Q: The target is transaldolase from Pristionchus, possibly one domain of it, and the binder is a 64-residue minibinder. Here are the two sequences.
Target: MALSSTKVTPDIIEKFNAGKILLKANPTLLDETIGKLSPAAQEPAKKYRDMILKDDVDLEKFMSGGNAIKAGCSSAVQKELEGFKFDFGDILSLW
Starting binder: SPKKEIKKYAKKVKNPEKVEKILSAIEEEVEKNGKNGKKAEKILDLALELLIKILKKEVKKESS

The two are predicted to dock like this:
């Protein structure tokens, strides 16, 4: 899985932090993209968003928590989340 | 400059006032999270580049 194999570098950490700032500045950024997901995939996607918004969740905690959320999903939802590209996640290349 | 580019694209989207509010909020969040000049400036630049990318997509969507 791409998320669990991502190498943490200073560049990726900085992109993640910039993405947190953008999402905090524009809290509805992901609403439309999440809304296009099936109902079963919307809840995991919201959990991803909520983790990013937390001040105490850095990139490493986000990756660990994100893998745990994904592991709890059905194969169909996991596949949907892998194809899920929202401006924030796609920009960070975490998926 | 990234701010000038943001304002340029903001004129082309449905809600330019929202873009100005987002820009101000980005600057506020950077100030709140970082007082180290080089790191804060780099994070600000990245956040503004992300905003520019989003605005470019918004303009393209409205023109199609």
């Amino acid at each position: 899985m791409a998320l669990s194999s991502t190498k943490v570098t200073p560049d990726i950490i900085e992109k993640f932090n910039a993405g947190k700032i953008l999402l905090k500045a524009n809290p509805t950024l992901l609403d439309e993209t999440i809304g296009k997901l099936s109902p079963a995939a919307q809840e995991p996607a919201k959990k991803y968003r909520d983790m990013i918004l937390k001040d105490d969740v850095d990139l490493e905690k986000f990756m660990s928590g994100g893998n745990a959320i994904k592991a709890g999903c059905s194969s169909a939802v996991q596949k949907e989340l892998e194809g899920f590209k929202f401006d924030f996640g796609d920009i960070l290349s975490l998926w | 400059s990234p701010k000038k580019e943001i304002k340029k694209y903001a004129k082309k989207v449905k809600n330019p006032e929202k873009v100005e509010k987002i820009l101000s909020a980005i600057e506020e969040e950077v100030e709140k999270n970082g007082k180290n000049g080089k790191k804060a400036e780099k994070i600000l630049d990245l956040a503004l580049e992300l905003l520019i990318k989003i605005l470019k997509k918004e303009v393209k969507k409205e023109s199609s």
How does the starting design sit?

A: Transaldolase is an enzyme of the pentose phosphate pathway. The effects described here are what a structure prediction model expects, and real binding may differ. In the model, the binder's second and third helices lie against a helical stretch of the target running from about Asp11 to Glu32, near the target's C-terminal end. The binder's Ile22, Ala25, Ile26, Glu29 and Val30 line the second helix. Its Ile43, Leu46, Ala47, Leu50, Leu51 and Ile54 form a mostly greasy face on the third, meeting target residues such as Ala18, Leu22 and Leu29. The binder's Lys42 and Lys61 pair with the target's Glu14 and Glu32. The first helix makes no notable contact.

Q: Take a mutant with two replacements in the third helix, L50I and K61R. How does it compare with this parent?

A: It is computed to be neither favorable nor unfavorable, so the parent stays. Leu50 rests on the target's Ala18 and Leu22; Ile50 keeps both and adds the target's Leu92 and Ser93. Lys61 has a salt bridge with the target's Glu32, which Arg61 does not hold steadily. One contact set grows while the other shrinks, which may be why little changes.

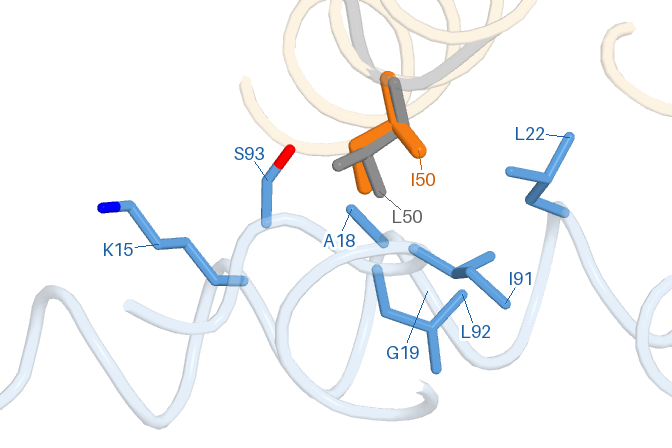
Close-up of L50I, with the old side chain in gray, the new one in orange and target residues, including Ala18, Leu22, Leu92 and Ser93, in blue. Dashes in these pictures mark polar contacts in a single prediction; the text follows the consensus of the predictions, so the two can differ.

Q: Next, I22Y in the second helix together with I43L in the third?

A: This mutant is a poorer predicted binder, and the parent is kept. Tyr22 still meets the target's Asn26, as Ile22 does. Leu43 keeps the target's Asn17 and Ala18 and gains its Ile21. The contacts therefore don't explain the drop, and the pair can't be separated here.

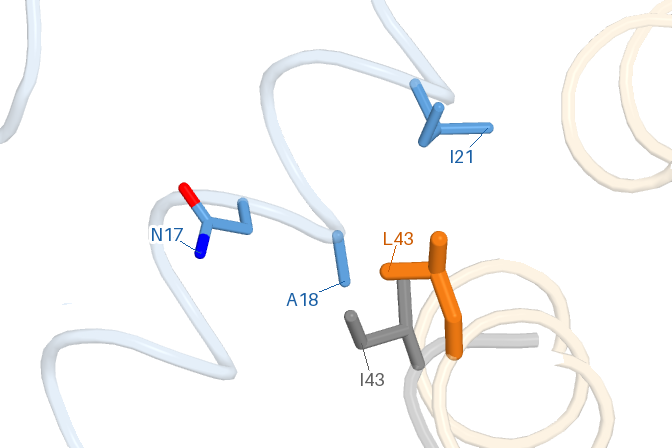
Close-up of I43L beside the target's Asn17, Ala18 and Ile21.

Q: What about E29Y, in the second helix, with K57M near the end of the third?

A: Predicted affinity stays about level, and neither replacement is carried forward. Glu29 lies against the target's Ile21 and Lys24; Tyr29 covers both and reaches the target's Ala25 too. Lys57 only grazes the target's Asp87, and Met57 has no steady partner. The larger aromatic ring probably makes up for the lost charge at position 29, without adding a net benefit.

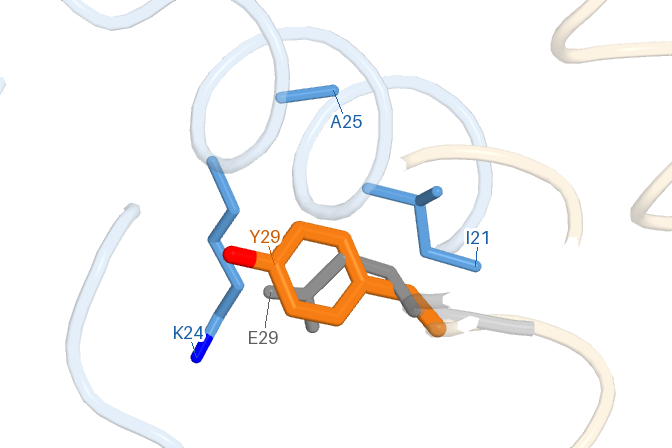
Close-up of E29Y beside the target's Ile21, Lys24 and Ala25.

Q: Now two replacements in the second helix, I22K and I26P?

A: The mutant ranks far lower, and the parent stands. Ile22 touches the target's Asn26 and Ile26 touches its Ile21, but the model can't place the mutant reliably, so there are no new contacts to read. Proline tends to break a helix and lysine brings charge to a greasy position; either could be responsible.

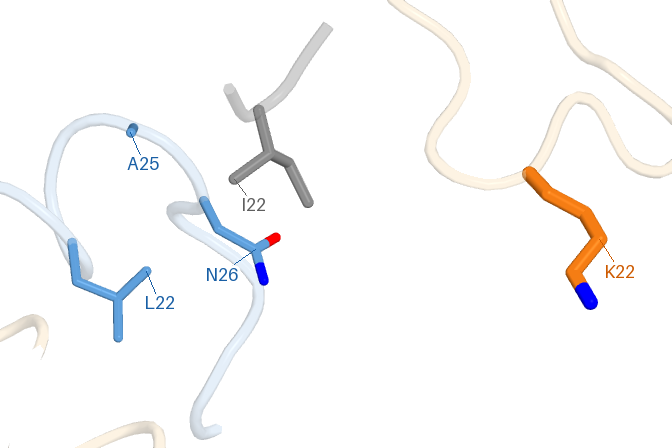
Close-up of I22K, laid onto the earlier design's pose, near the target's Leu22, Ala25 and Asn26.

Q: And K61R by itself, at the far end of the third helix?

A: It ranks level with the parent, which remains in place. Lys61's salt bridge with the target's Glu32 is again absent with Arg61, even though the positive charge is kept. That pairing seems to contribute little to the predicted affinity.

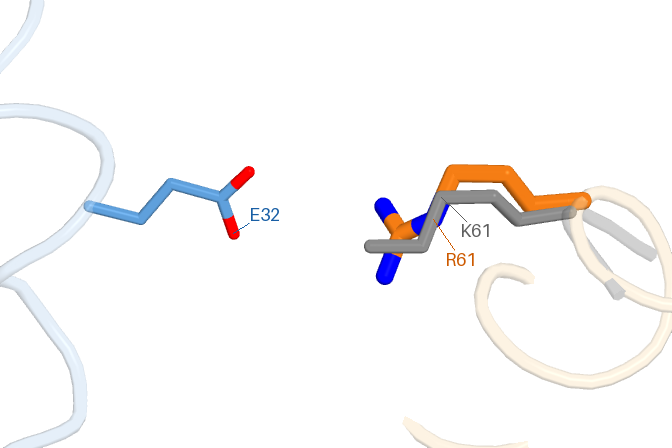
Close-up of K61R beside the target's Glu32.

Q: Consider K18L, early in the second helix, with I54P, well inside the third?

A: This pair is computed to be strongly unfavorable, and the parent is retained. Lys18 brushes the target's Asn26 and Thr28, while Ile54 sits on the target's Leu22 and Leu29. The mutant's placement is too uncertain to show what replaces them. Proline within a helix is the likelier culprit, though the two replacements are not tested apart.

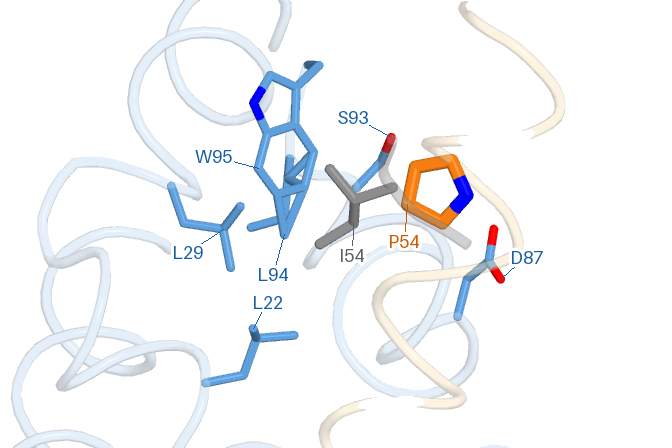
Close-up of I54P near the target's Leu22, Leu29 and Asp87.

Q: What if the only replacement is I22L, in the second helix?

A: Predicted affinity falls, so Ile22 stays. Leu22 of the binder still meets the target's Asn26, but its neighbors shift: Ile26 trades the target's Ile21 for its Leu22, Ile43 loses the target's Asn17, and Ala47 loses its Ala18. Leucine is as greasy as isoleucine but shaped differently, so the fit here is probably sensitive to shape.

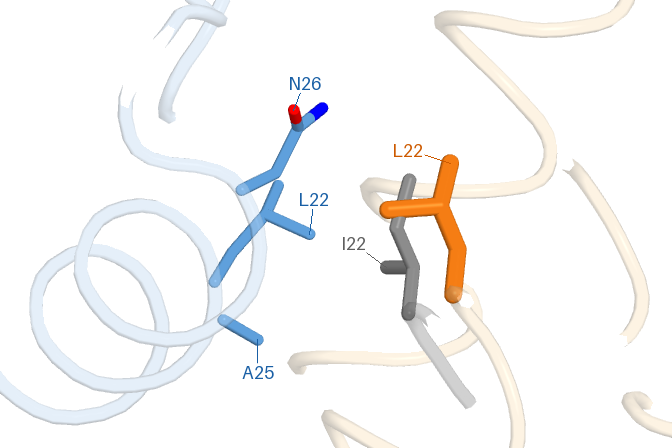
Close-up of I22L near the target's Leu22, Ala25 and Asn26.

Q: Then G34Y, in the loop between the second and third helices?

A: This mutant is a better predicted binder and becomes the new parent. Gly34 has no side chain to offer and no steady contact, whereas Tyr34 lightly touches the target's Asn17 and Ile21. Ile43 gives up the target's Asn17. The aromatic ring probably helps by covering some of the target's surface near Ile21.

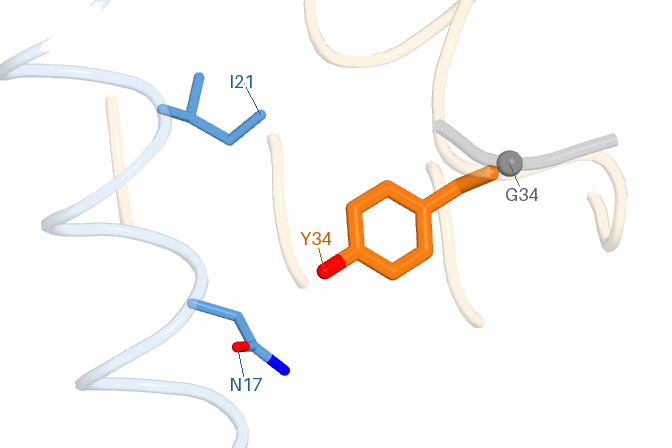
Close-up of G34Y beside the target's Asn17 and Ile21.

Q: With Tyr34 in place, what do K39L and L51Y do, both in the third helix?

A: Together they are computed to be favorable, and both are carried forward. Lys39 has no steady contact, while Leu39 grazes the target's Glu14. Tyr51 stays on the target's Leu22, where Leu51 was, and Tyr34 now rests more firmly on the target's Ile21. A tyrosine evidently suits the spot by the target's Leu22, but the gain belongs to the pair.

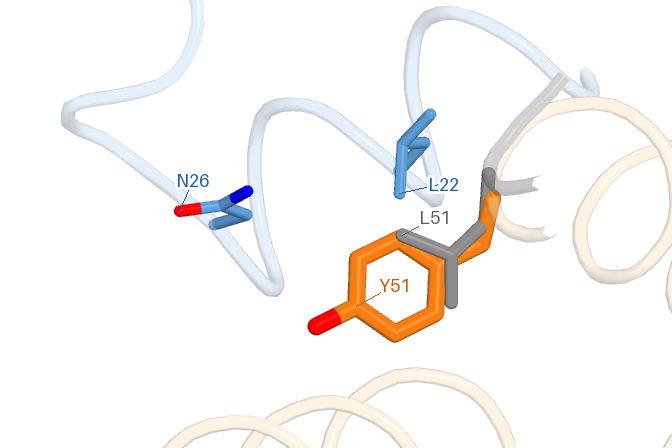
Close-up of L51Y beside the target's Leu22 and Asn26.

Q: How does this parent respond to Y34F in the loop, plus V59I late in the third helix?

A: There is no real change in rank, so Tyr34 and Val59 remain. Phe34 keeps the target's Ile21 and adds its Asn17; residue 59 has no steady target contact either way. Elsewhere, Leu50 loses the target's Leu92 and Lys57 loses a salt bridge with the target's Asp90. The ring at position 34 probably matters more than its hydroxyl.

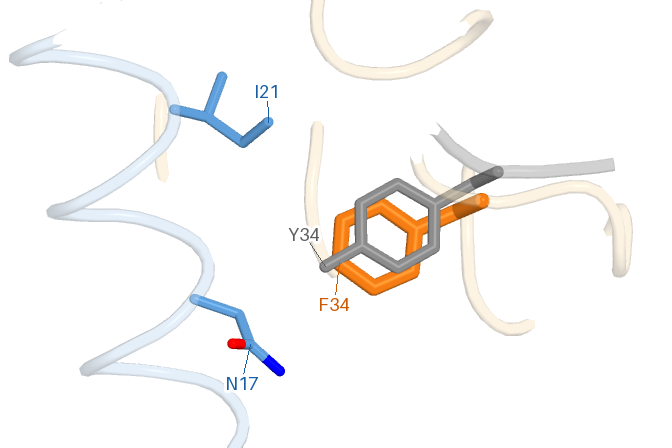
Close-up of Y34F beside the target's Asn17 and Ile21.

Q: What about Y51W and K53I, close together in the third helix?

A: The mutant ranks lower, and the parent is unchanged. Trp51 still covers the target's Leu22. Lys53 has a hydrogen bond to the target's Ser93, which Ile53 exchanges for contact with the target's Ile91. Lys57 also loses its salt bridge with the target's Asp90, but the previous mutant lost that too at no clear cost. The missing polar contact at Ser93 or the bulkier Trp51 may be to blame; the pair doesn't tell which.

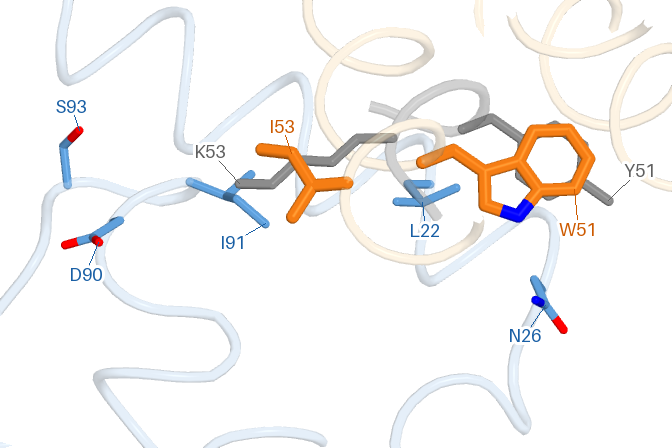
Close-up of K53I and Y51W near the target's Leu22, Ile91 and Ser93.

Q: Now K4A, in the first helix, with I54L in the third?

A: Predicted affinity barely moves, and neither replacement is adopted. Residue 4 has no steady target contact before or after. Ile54 touches the target's Leu22, Leu29 and Ile91, while Leu54 keeps only Leu29. Another greasy side chain seems tolerated at position 54 even with fewer contacts.

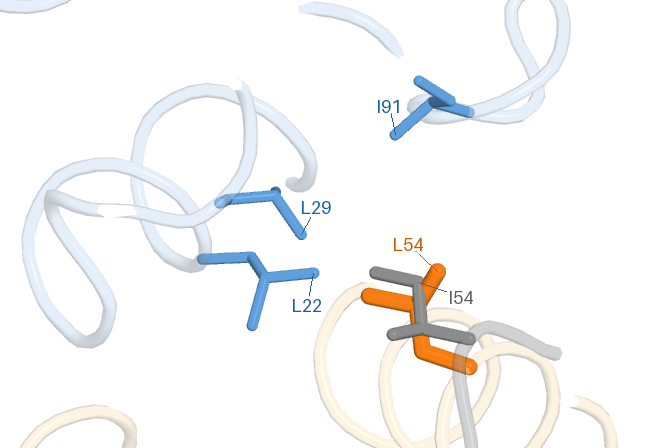
Close-up of I54L beside the target's Leu22, Leu29 and Ile91.

Q: And I22L with I26K, both in the second helix?

A: This one is a far poorer predicted binder, so the parent holds. Ile22 meets the target's Asn26, and Ile26 meets its Leu22 and Ala25; the mutant has no dependable placement to compare. I22L alone, on an earlier parent, causes a smaller fall, so the charge of Lys26 on a greasy surface probably adds much of the damage.

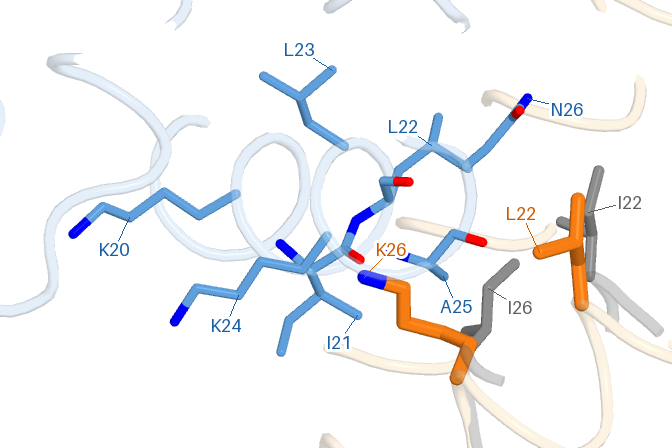
Close-up of I26K and I22L, laid onto the earlier design's pose, near the target's Leu22, Ala25 and Asn26.

Q: Next, N36G in the loop and L50A in the third helix?

A: The pair is computed to be favorable, and this mutant becomes the parent. Residue 36 has no steady target contact either way. Leu50 rests on the target's Leu22 and Leu92, while Ala50 only skims them and Ser93. Around them, Lys42 gains a salt bridge with the target's Asp11, Ile43 gains its Ala18 and Leu46 its Lys15, yet Ile26, Tyr34 and Ile54 each lose a contact. The smaller Ala50 may let the helix settle differently, but the mixed contacts don't settle the matter, nor which replacement helps.

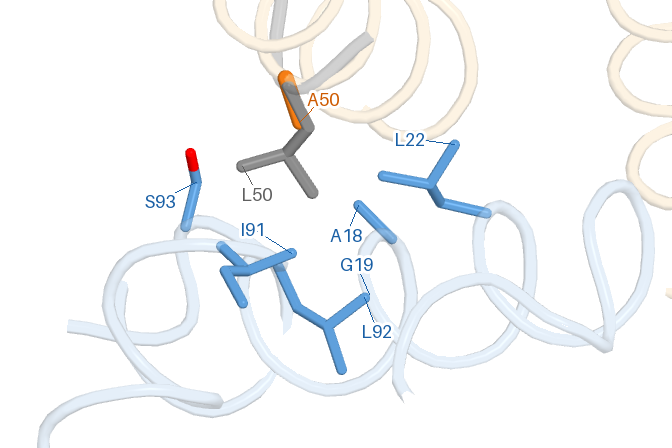
Close-up of L50A near the target's Ala18, Leu22, Leu92 and Ser93.

Q: What do two acidic replacements in the third helix, K42D and I54D, do to this parent?

A: Predicted affinity falls, and both original residues stay. Lys42 has salt bridges with the target's Asp11 and Glu14; Asp42 instead puts a like charge near Glu14. Asp54 still touches the target's Leu29, as Ile54 does, but a charge is a poor match for leucine. Both changes look unhelpful, though their shares are unknown.

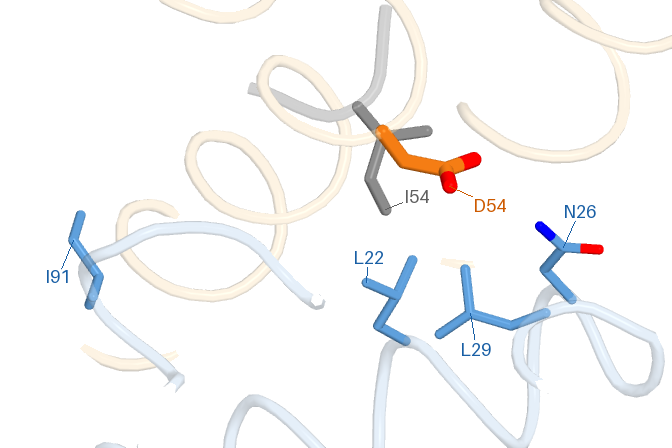
Close-up of I54D near the target's Leu22, Leu29 and Ile91.

Q: And K4A again, this time with N33V at the end of the second helix?

A: The mutant ranks about equal to the parent, which is kept. Residue 4 again has no steady partner. Asn33 rests on the target's Ile21, and Val33 only skims it; Lys42 loses the target's Asp11 and Leu46 its Lys15. These losses cost little in the prediction, so none of those contacts looks decisive alone.

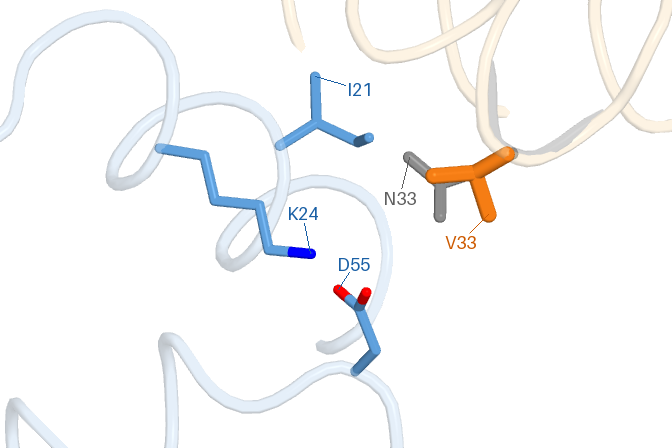
Close-up of N33V near the target's Ile21, Lys24 and Asp55.

Q: Which design ends up best, and what does it carry?

A: The best is the parent holding G34Y, K39L, L51Y, N36G and L50A. It is predicted to be a far better binder than the starting design, and the model places its interface confidently.
Final binder: SPKKEIKKYAKKVKNPEKVEKILSAIEEEVEKNYKGGKLAEKILDLALEAYIKILKKEVKKESS

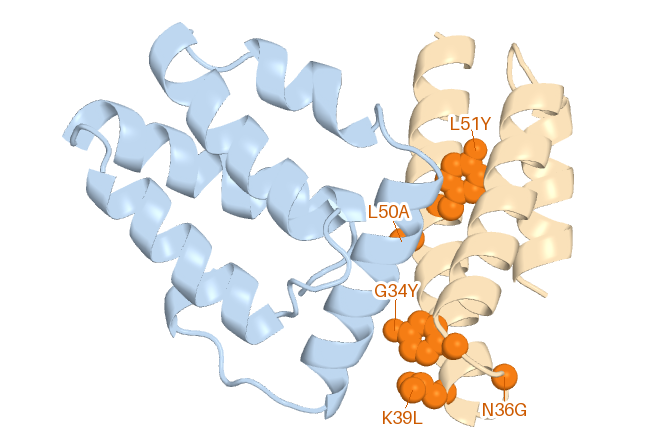
The whole final complex, with the target in pale blue, the binder in pale orange and the side chains that differ from the start as orange spheres.

Q: So what does this target want from a binder?

A: The predictions favor two helices presenting a greasy face to the target's Ala18, Ile21, Leu22, Ala25 and Leu29. On the second helix, keep isoleucine at 22, since even leucine there ranks lower, and keep a greasy residue at 26. On the third, Ile43, Leu46 and Ala47 carry much of the contact, though 46 and 47 are never varied and 43 only alongside another change. Position 54 accepts isoleucine or leucine; aspartate and proline there come with losses, each in a pair.

An aromatic ring at 34 is the clearest gain, because G34Y is tested alone. Tyrosine at 51 and alanine at 50 belong to favorable pairs, so their own shares are uncertain. Lysine at 42 suits the target's acidic Asp11 and Glu14, and an acidic residue there is best avoided. The salt bridge from 61 to the target's Glu32 looks dispensable. Above all, the predictions warn against proline inside the two contacting helices and against charge on their greasy face.